# Fitting a helical minibinder to a Clostridium botulinum protein

A site that mixes greasy side chains with charged loops poses a chemical problem: a binder must cover the hydrophobic surface without stranding polar groups away from water. This putative DNA-binding protein from Clostridium botulinum presented such a site to a 74-residue minibinder.

Target: MYSKNIANSYIPNYLNRYIQAKKGNLDLLKNNYIYWNEVVYVVKNRLKEIRMREYLMDQKAFAEMLGIKKSTYNTIELNKVQGNAETLLTIAKALNRKVEDIWYLED

Starting binder: MTNKEIKEIAQEVFEEVAGPEENLKGLSQEEAKQIFMKAVLKMIVKLGGDPSPEDLLKAHAVYKLKVQTKLQEQ

This is the structural model for those sequences.
């Protein structure tokens, strides 16, 4: 789903409601925000490998090539945030790679 | 459930729901909502009807990556 409104409104809220109902605690979001960020980013990425092995660039040069702020790129590369759909598509298009070839769930 | 099994389930849901859509970008907000809700419900069922929150999040993340790859191709 590419629609910004749909991705932001339904995917996170529906999953959060399911998680709350399963655990029986409506306040889980407030009590464990960092924990939920780590759970949300259960996929890993190959950005550091691509940057260092294929492009031979530091993070600043690579982020500039991608058209993304260095600080934003750094958090995505370190897997601290995943970024929204537009950011993922921007990165994938700039690298001429499929989204699912950059981001993946480990076996 | 193993991550391998979860990836297989996410692929199945993608093939049944978003994969057949010829124009994902052209969907109305309501159509996109219905397709998304259909996918989530299918994930819950295929994960055994009462999956852990972590298993559902994993399946959803993989499904989302496949949808984004399809959008990239359109």
């Amino acid at each position: 789903m590419y629609s910004k409104n749909i991705a932001n409104s339904y995917i996170p809220n529906y999953l959060n409601r399911y998680i709350q109902a399963k655990k029986g605690n409506l306040d889980l979001l407030k009590n464990n925000y960092i924990y939920w960020n780590e759970v949300v980013y259960v996929v890993k990425n190959r950005l550091k490998e691509i940057r260092m092995r294929e492009y031979l660039m530091d993070q600043k040069a690579f982020a500039e090539m991608l058209g993304i702020k260095k600080s934003t790129y750094n958090t995505i590369e370190l897997n601290k945030v995943q970024g929204n759909a537009e950011t993922l598509l921007t990165i994938a298009k700039a690298l001429n790679r499929k989204v699912e070839d950059i981001w993946y769930l480990e076996d | 459930m193993t991550n391998k099994e979860i990836k297989e389930i996410a692929q199945e849901v993608f093939e049944e729901v978003a994969g057949p859509e010829e124009n994902l970008k052209g969907l109305s907000q309501e159509e996109a909502k219905q397709i998304f809700m259909k996918a989530v419900l299918k994930m819950i069922v295929k994960l055994g009807g009462d999956p852990s929150p972590e298993d559902l999040l994993k399946a959803h993340a993989v499904y989302k990556l496949k949808v984004q790859t399809k959008l990239q191709e359109q």

Binder helix 1 initially met target L105 to D107, helix 2 lay along target I6 to Y18, and helix 3 reached from around target I19 to target R97 through E100. Each round made substitutions in the running best, at first the starting binder. All structures and changes in binding described here were computed, not measured.

## Round 1: M37Q/T69N

Once M37Q/T69N was made, the binder was predicted to grip the target more loosely than the running best. Binder M37 had rested against target Y14, which glutamine only grazed. In helix 3, asparagine kept threonine's packing against target K98 and E100 but lost its hydrogen bond to the E100 backbone. Either loss could have mattered.

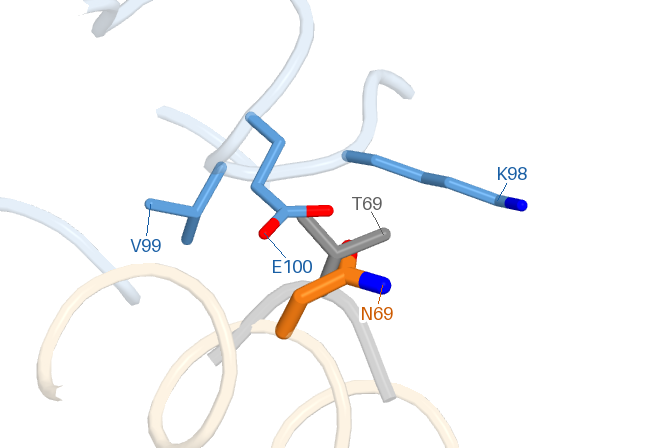
T69N beside target K98, V99 and E100, with the old side chain gray, the new one orange and target residues blue. Dashes in these pictures mark polar contacts in a single prediction; the text follows the consensus of the predictions, so the two can differ.

## Round 2: I6L/A61G/L71T

The binder with I6L/A61G/L71T fell far below the running best in predicted binding. The original residues had made little or no target contact, and the variant could not be placed reliably. Glycine may have loosened helix 3, but its effect was not isolated.

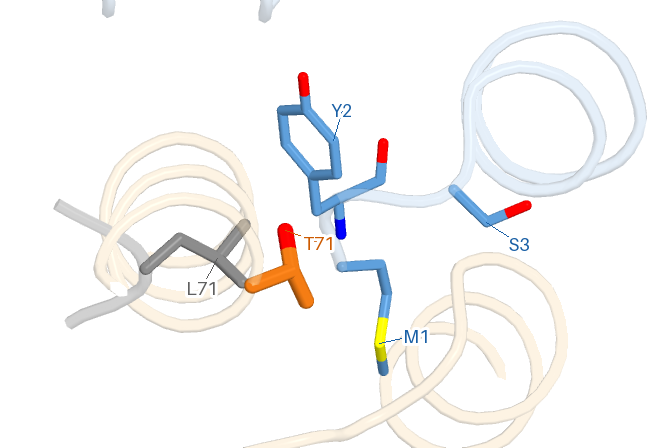
L71T, laid onto the earlier pose, with target M1, Y2 and S3.

## Round 3: L57F/K66T

For L57F/K66T, the computed result was a loss of binding. In helix 3, binder L57 had nestled against target I19 and V39, while binder K66 formed a salt bridge with target E100. Threonine could not supply that charge and phenylalanine may have been too bulky, but no dependable structure emerged to check either idea.

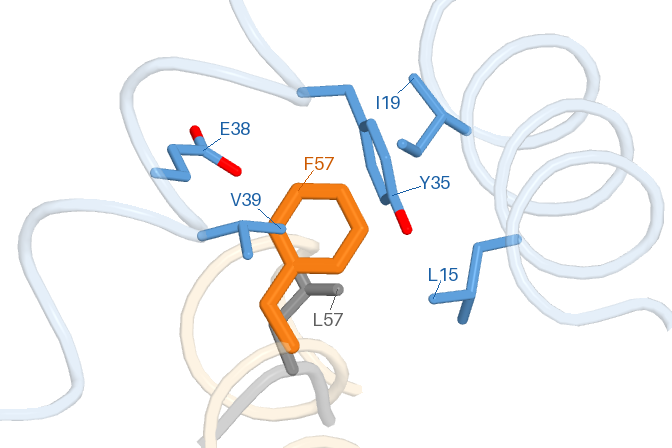
L57F with target L15, I19, Y35, E38 and V39.

## Round 4: T69N

With T69N alone, the modelled grip was looser than that of the running best. Packing against target K98 and E100 persisted, while the hydrogen bond moved from the backbone of target E100 to that of V99. Threonine's compact, branched shape perhaps suited this spot better than an amide.

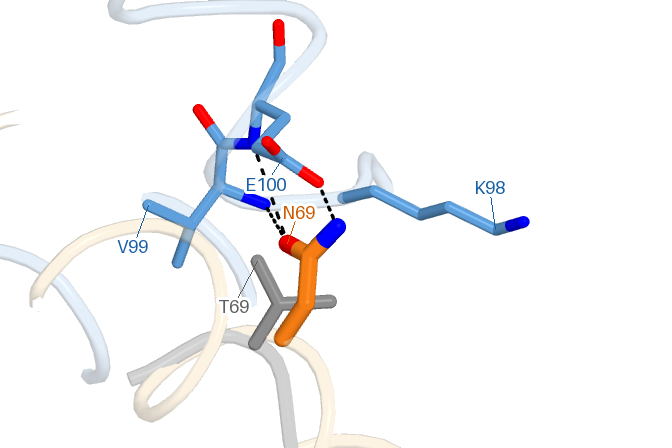
T69N beside target K98, V99 and E100.

## Round 5: F36W/K66R/L71S

The binder with F36W/K66R/L71S was predicted to underperform the running best by a wide margin. Binder F36, in helix 2, had lain against target Y10 and I11, where tryptophan may have been crowded. Arginine kept the charge that had paired with target E100, and binder L71 had lacked a steady partner. With the variant's placement uncertain, the cause stayed open.

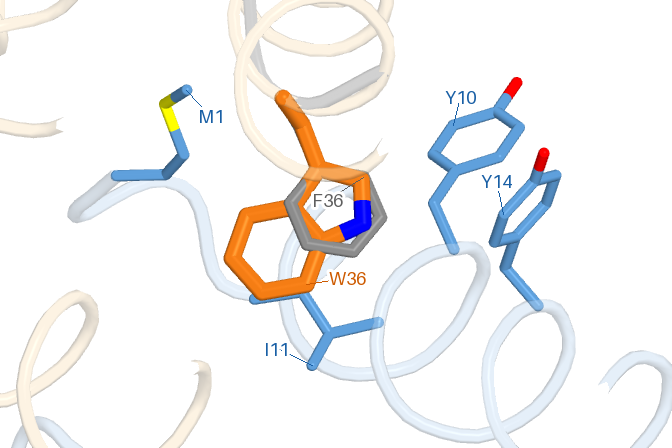
F36W, laid onto the earlier pose, with target Y10, I11 and Y14.

## Round 6: L57S/Q72N

Taking on L57S/Q72N brought a large predicted loss of binding. Serine removed the hydrophobic bulk that had met target I19 and V39. Binder Q72, late in helix 3, had hydrogen-bonded to the backbone of target R97 and V99, which the shorter asparagine might not reach. Both explanations were inferences, since no trustworthy pose resulted.

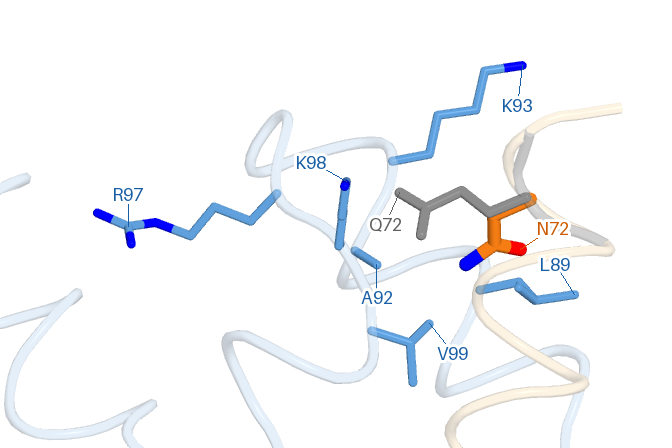
Q72N, laid onto the earlier pose, with target L89, R97, K98 and V99.

## Round 7: Y63Q

Once Y63Q was made, the binder was expected to hold the target less tightly. Neither residue at this helix 3 position steadily touched the target, yet binder F36 and H60 lost target I11, and binder M37 lost target Y14. The tyrosine may have supported the interface indirectly, through the binder's own fold.

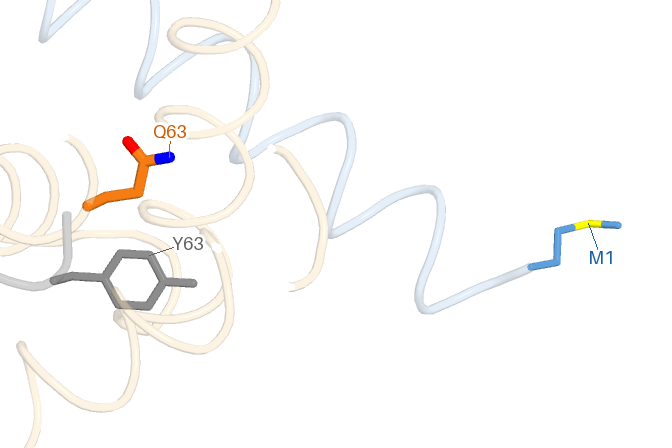
Y63Q with target M1.

## Round 8: A32L/L65Q/L71A

The binder with A32L/L65Q/L71A trailed the running best badly in computed binding. Binder A32 had touched target I6, and binder L65 had leaned on target W103. A polar amide beside that aromatic ring was a plausible cost, although the combined substitutions and an unresolved pose prevented assigning blame.

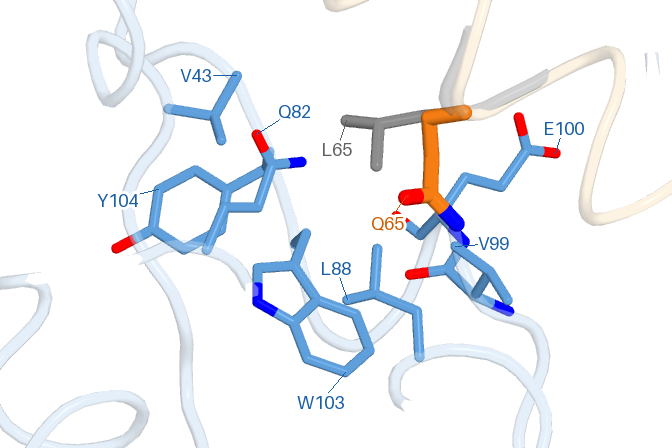
L65Q, laid onto the earlier pose, with target V43, L88, V99 and W103.

## Round 9: K64L/Q68A

For K64L/Q68A, the predicted result was improved binding, and this became the running best. In helix 3, binder K64 had lacked a steady partner, whereas leucine settled against target W36, plausibly shielding its ring from water. Alanine at binder position 68 kept target V99 but gave up A85. Elsewhere, binder A61 gained target V39 and binder L57 lost target I19. Neither substitution was tested alone.

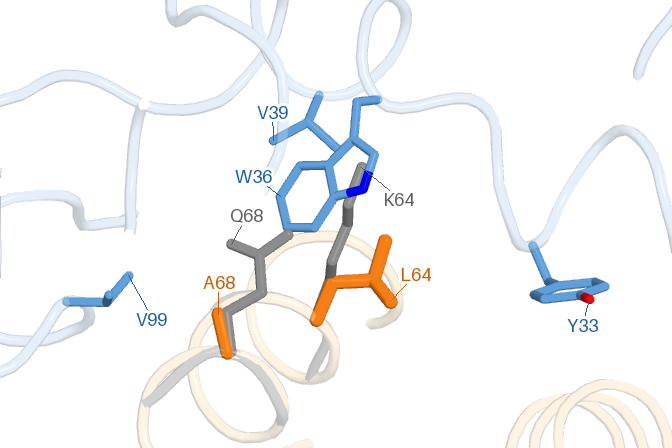
K64L/Q68A with target Y33, W36, V39 and V99, the old binder laid onto the new pose.

## Round 10: K7R/Q72E

Once K7R/Q72E was made, the predicted grip was far looser. In helix 1, arginine preserved lysine's contacts with target L105 and D107. Glutamate at binder position 72 lost the hydrogen bond to the target R97 backbone and traded target L89 and K98 for A92. Unlike glutamine, charged glutamate cannot donate a hydrogen bond, making it the likelier, though unproven, cause.

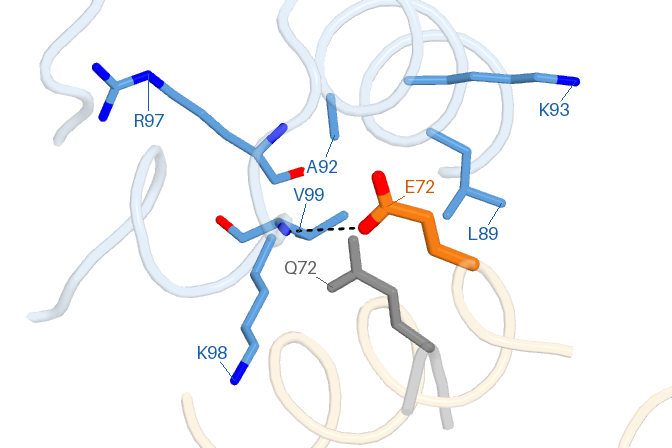
Q72E with target L89, A92, R97, K98 and V99.

## Round 11: N3D/F36Y/D50A

The binder with N3D/F36Y/D50A greatly underperformed the running best in the predictions. Binder N3 had hydrogen-bonded to the target E106 backbone and touched L105 and D107, so aspartate may have been repelled by these acidic surroundings. Binder F36 and D50 had little target contact by then. No reliable pose was available to confirm this reading.

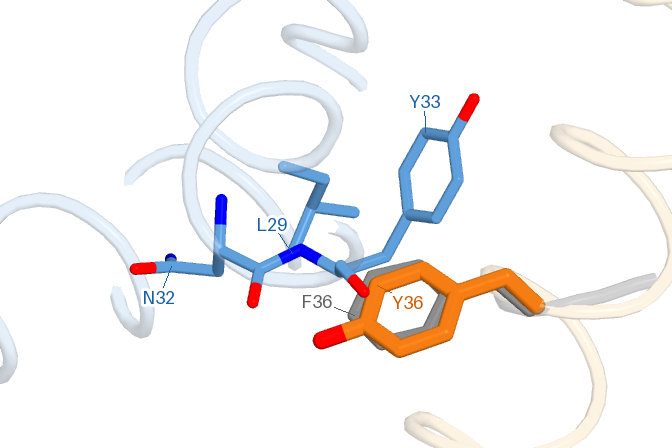
F36Y, laid onto the earlier pose, with target L29, N32 and Y33.

## Round 12: K33L/P53E/A68I

Taking on K33L/P53E/A68I improved the computed binding, and all three were carried forward. Binder A68 had reached only target V99, while isoleucine also met W36, A85 and L89, apparently filling a hydrophobic hollow. Binder positions 33 and 53, previously unengaged, merely brushed target I19 and Y14, respectively. The pose also shifted, bringing binder F36 onto target Y35, so isoleucine could not claim sole credit.

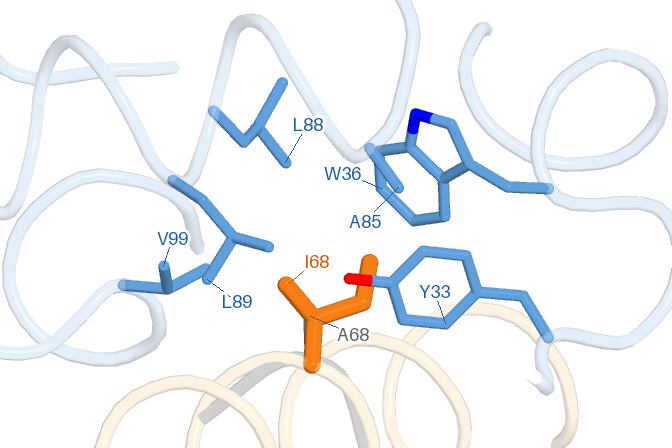
A68I with target W36, A85, L89 and V99, the old binder laid onto the new pose.

## Round 13: H60N/T69D

With H60N/T69D, the binder was modelled to grip far more loosely than the running best. Binder position 60 remained marginal to the interface. Aspartate at position 69 kept the hydrogen bond to the target E100 backbone but put a negative charge near that glutamate, suggesting repulsion. The binder shifted, and its Q72 lost hold of target R97 and K98.

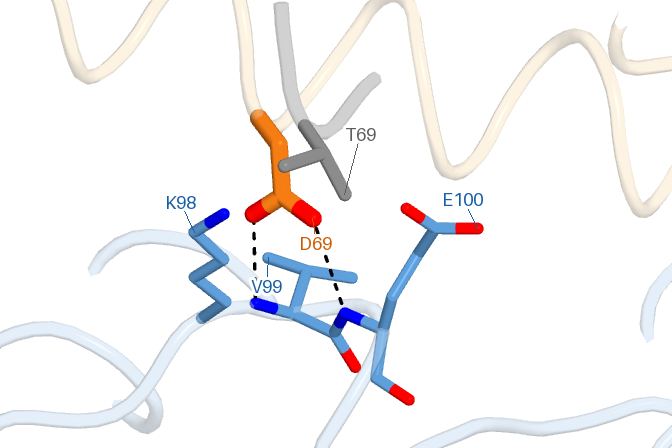
T69D beside target K98, V99 and E100.

## Round 14: T69N

The binder with T69N was predicted to underperform the running best. As in round 4, the hydrogen bond moved from the target E100 backbone to V99. This time the pose shifted and packing against target K98 also disappeared. The preference for threonine had survived the substitution next door.

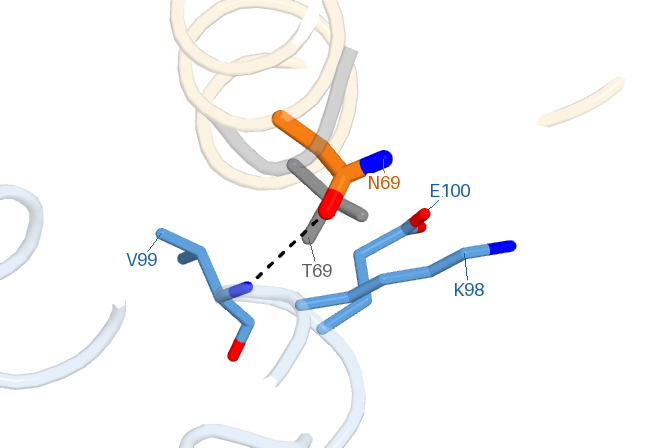
T69N with target K98, V99 and E100.

## Round 15: H60Y

For H60Y, the result was essentially no change in predicted binding, and histidine stayed. It had skimmed target L15, Y35 and V39, whereas tyrosine sat against V39. In the shifted pose, binder L56 gained target L15 while binder F36 lost target Y35, perhaps an even exchange.

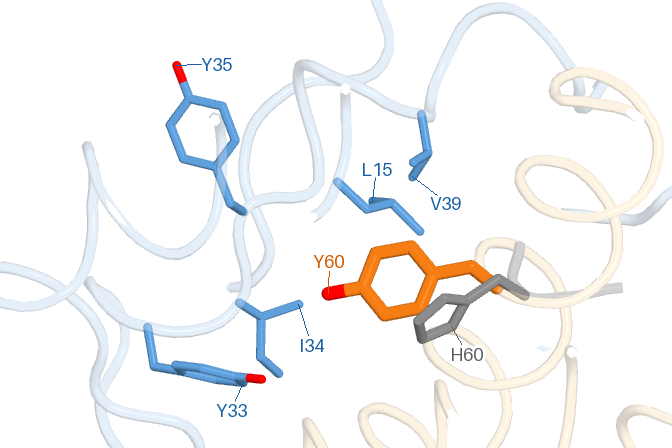
H60Y with target L15, Y35 and V39.

## Round 16: L41E

Once L41E was made, the binder was predicted to grip more tightly, and it became the running best. Neither leucine nor glutamate at this helix 2 position made lasting contact with the target. The pose moved, but the contacts did not explain the gain.

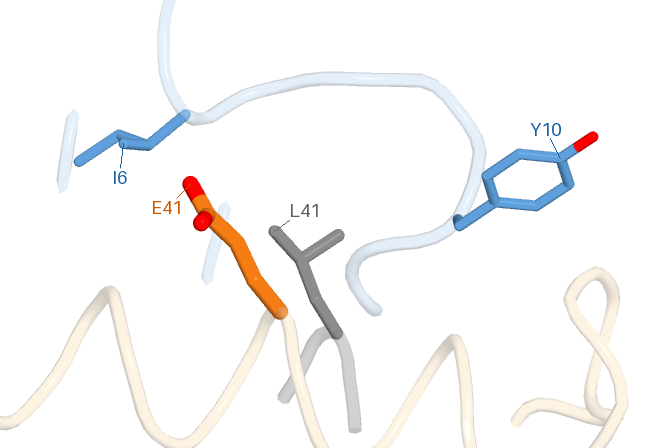
L41E with target I6 and Y10.

## Round 17: L33M

The binder with L33M roughly matched the running best in computed binding, so leucine stayed. Leucine had lain against target L29, while methionine met target Y14 and Y18 in an altered pose. Helix 2 seemed able to use either hydrophobic patch.

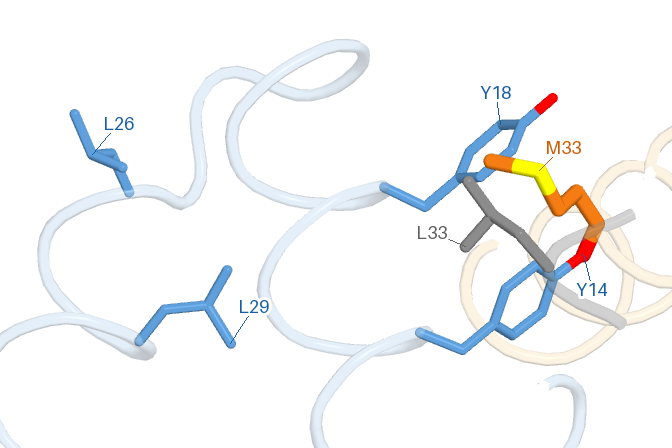
L33M with target Y14, Y18, L26 and L29.

## Round 18: K25I/Q29E/T69N

Taking on K25I/Q29E/T69N led to a predicted loss of binding. Binder positions 25, in a loop, and 29, in helix 2, had no steady target partner before or after. Binder N69 hydrogen-bonded to the backbones of target V99 and E100 but lost threonine's packing against K98. Keeping the E100 bond was apparently not enough, although the other substitutions may have contributed.

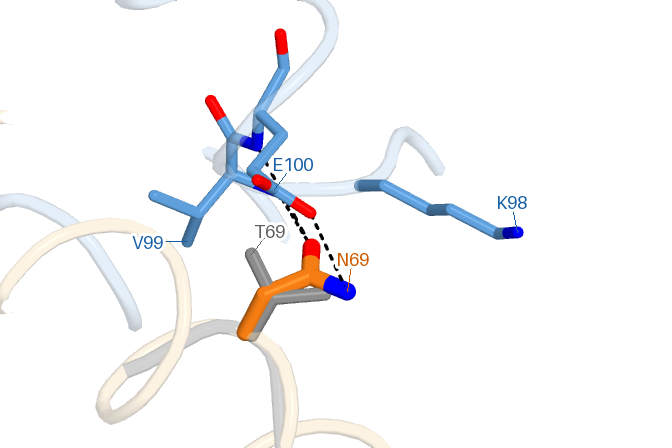
T69N with target K98, V99 and E100, the old binder laid onto the new pose.

## The overall best and what this target favored

The round 16 design was the overall best, with far better predicted binding than the start and a confidently modelled interface. It carried K33L/L41E/P53E/K64L/Q68I.

Final binder: MTNKEIKEIAQEVFEEVAGPEENLKGLSQEEALQIFMKAVEKMIVKLGGDPSEEDLLKAHAVYLLKVITKLQEQ

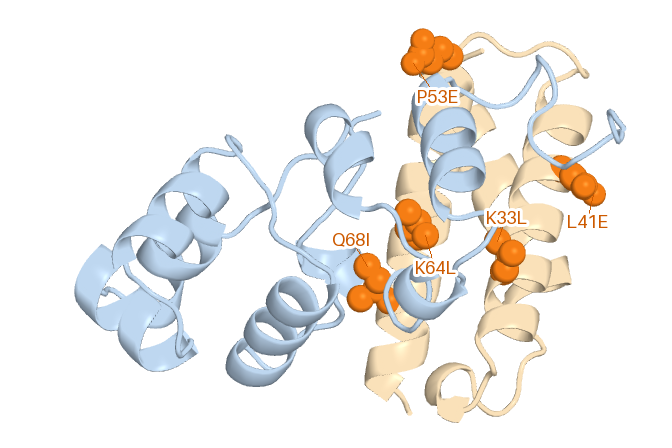
The final complex, with the target pale blue, the binder pale orange and side chains that differ from the start as orange spheres.

The predictions favored a hydrophobic face on helix 3: binder A61 against target V39, L64 against target Y35 and W36, L65 against target W36 and W103, and I68 against target A85, L89 and V99. Helix 2 added less fixed hydrophobic contacts, ending with binder L33 on target L29 and binder F36 on target L15 and I19. Glutamate was preferred to leucine at binder position 41, for no evident reason.

Around that face, the favored side chains were polar. Binder T69 bonded to the target E100 backbone, binder Q72 to the target R97 and V99 backbones, and binder K66 paired with the charge of target E100. Binder N3 and K7 supplied a neutral amide and a positive charge to the target's L105 to D107 loop.

The predictions argued most directly against asparagine at binder position 69 and glutamine at 63. From combined substitutions only, they also discouraged acids at binder positions 3, 69 and 72, a shorter side chain at 72, and a polar one at 65.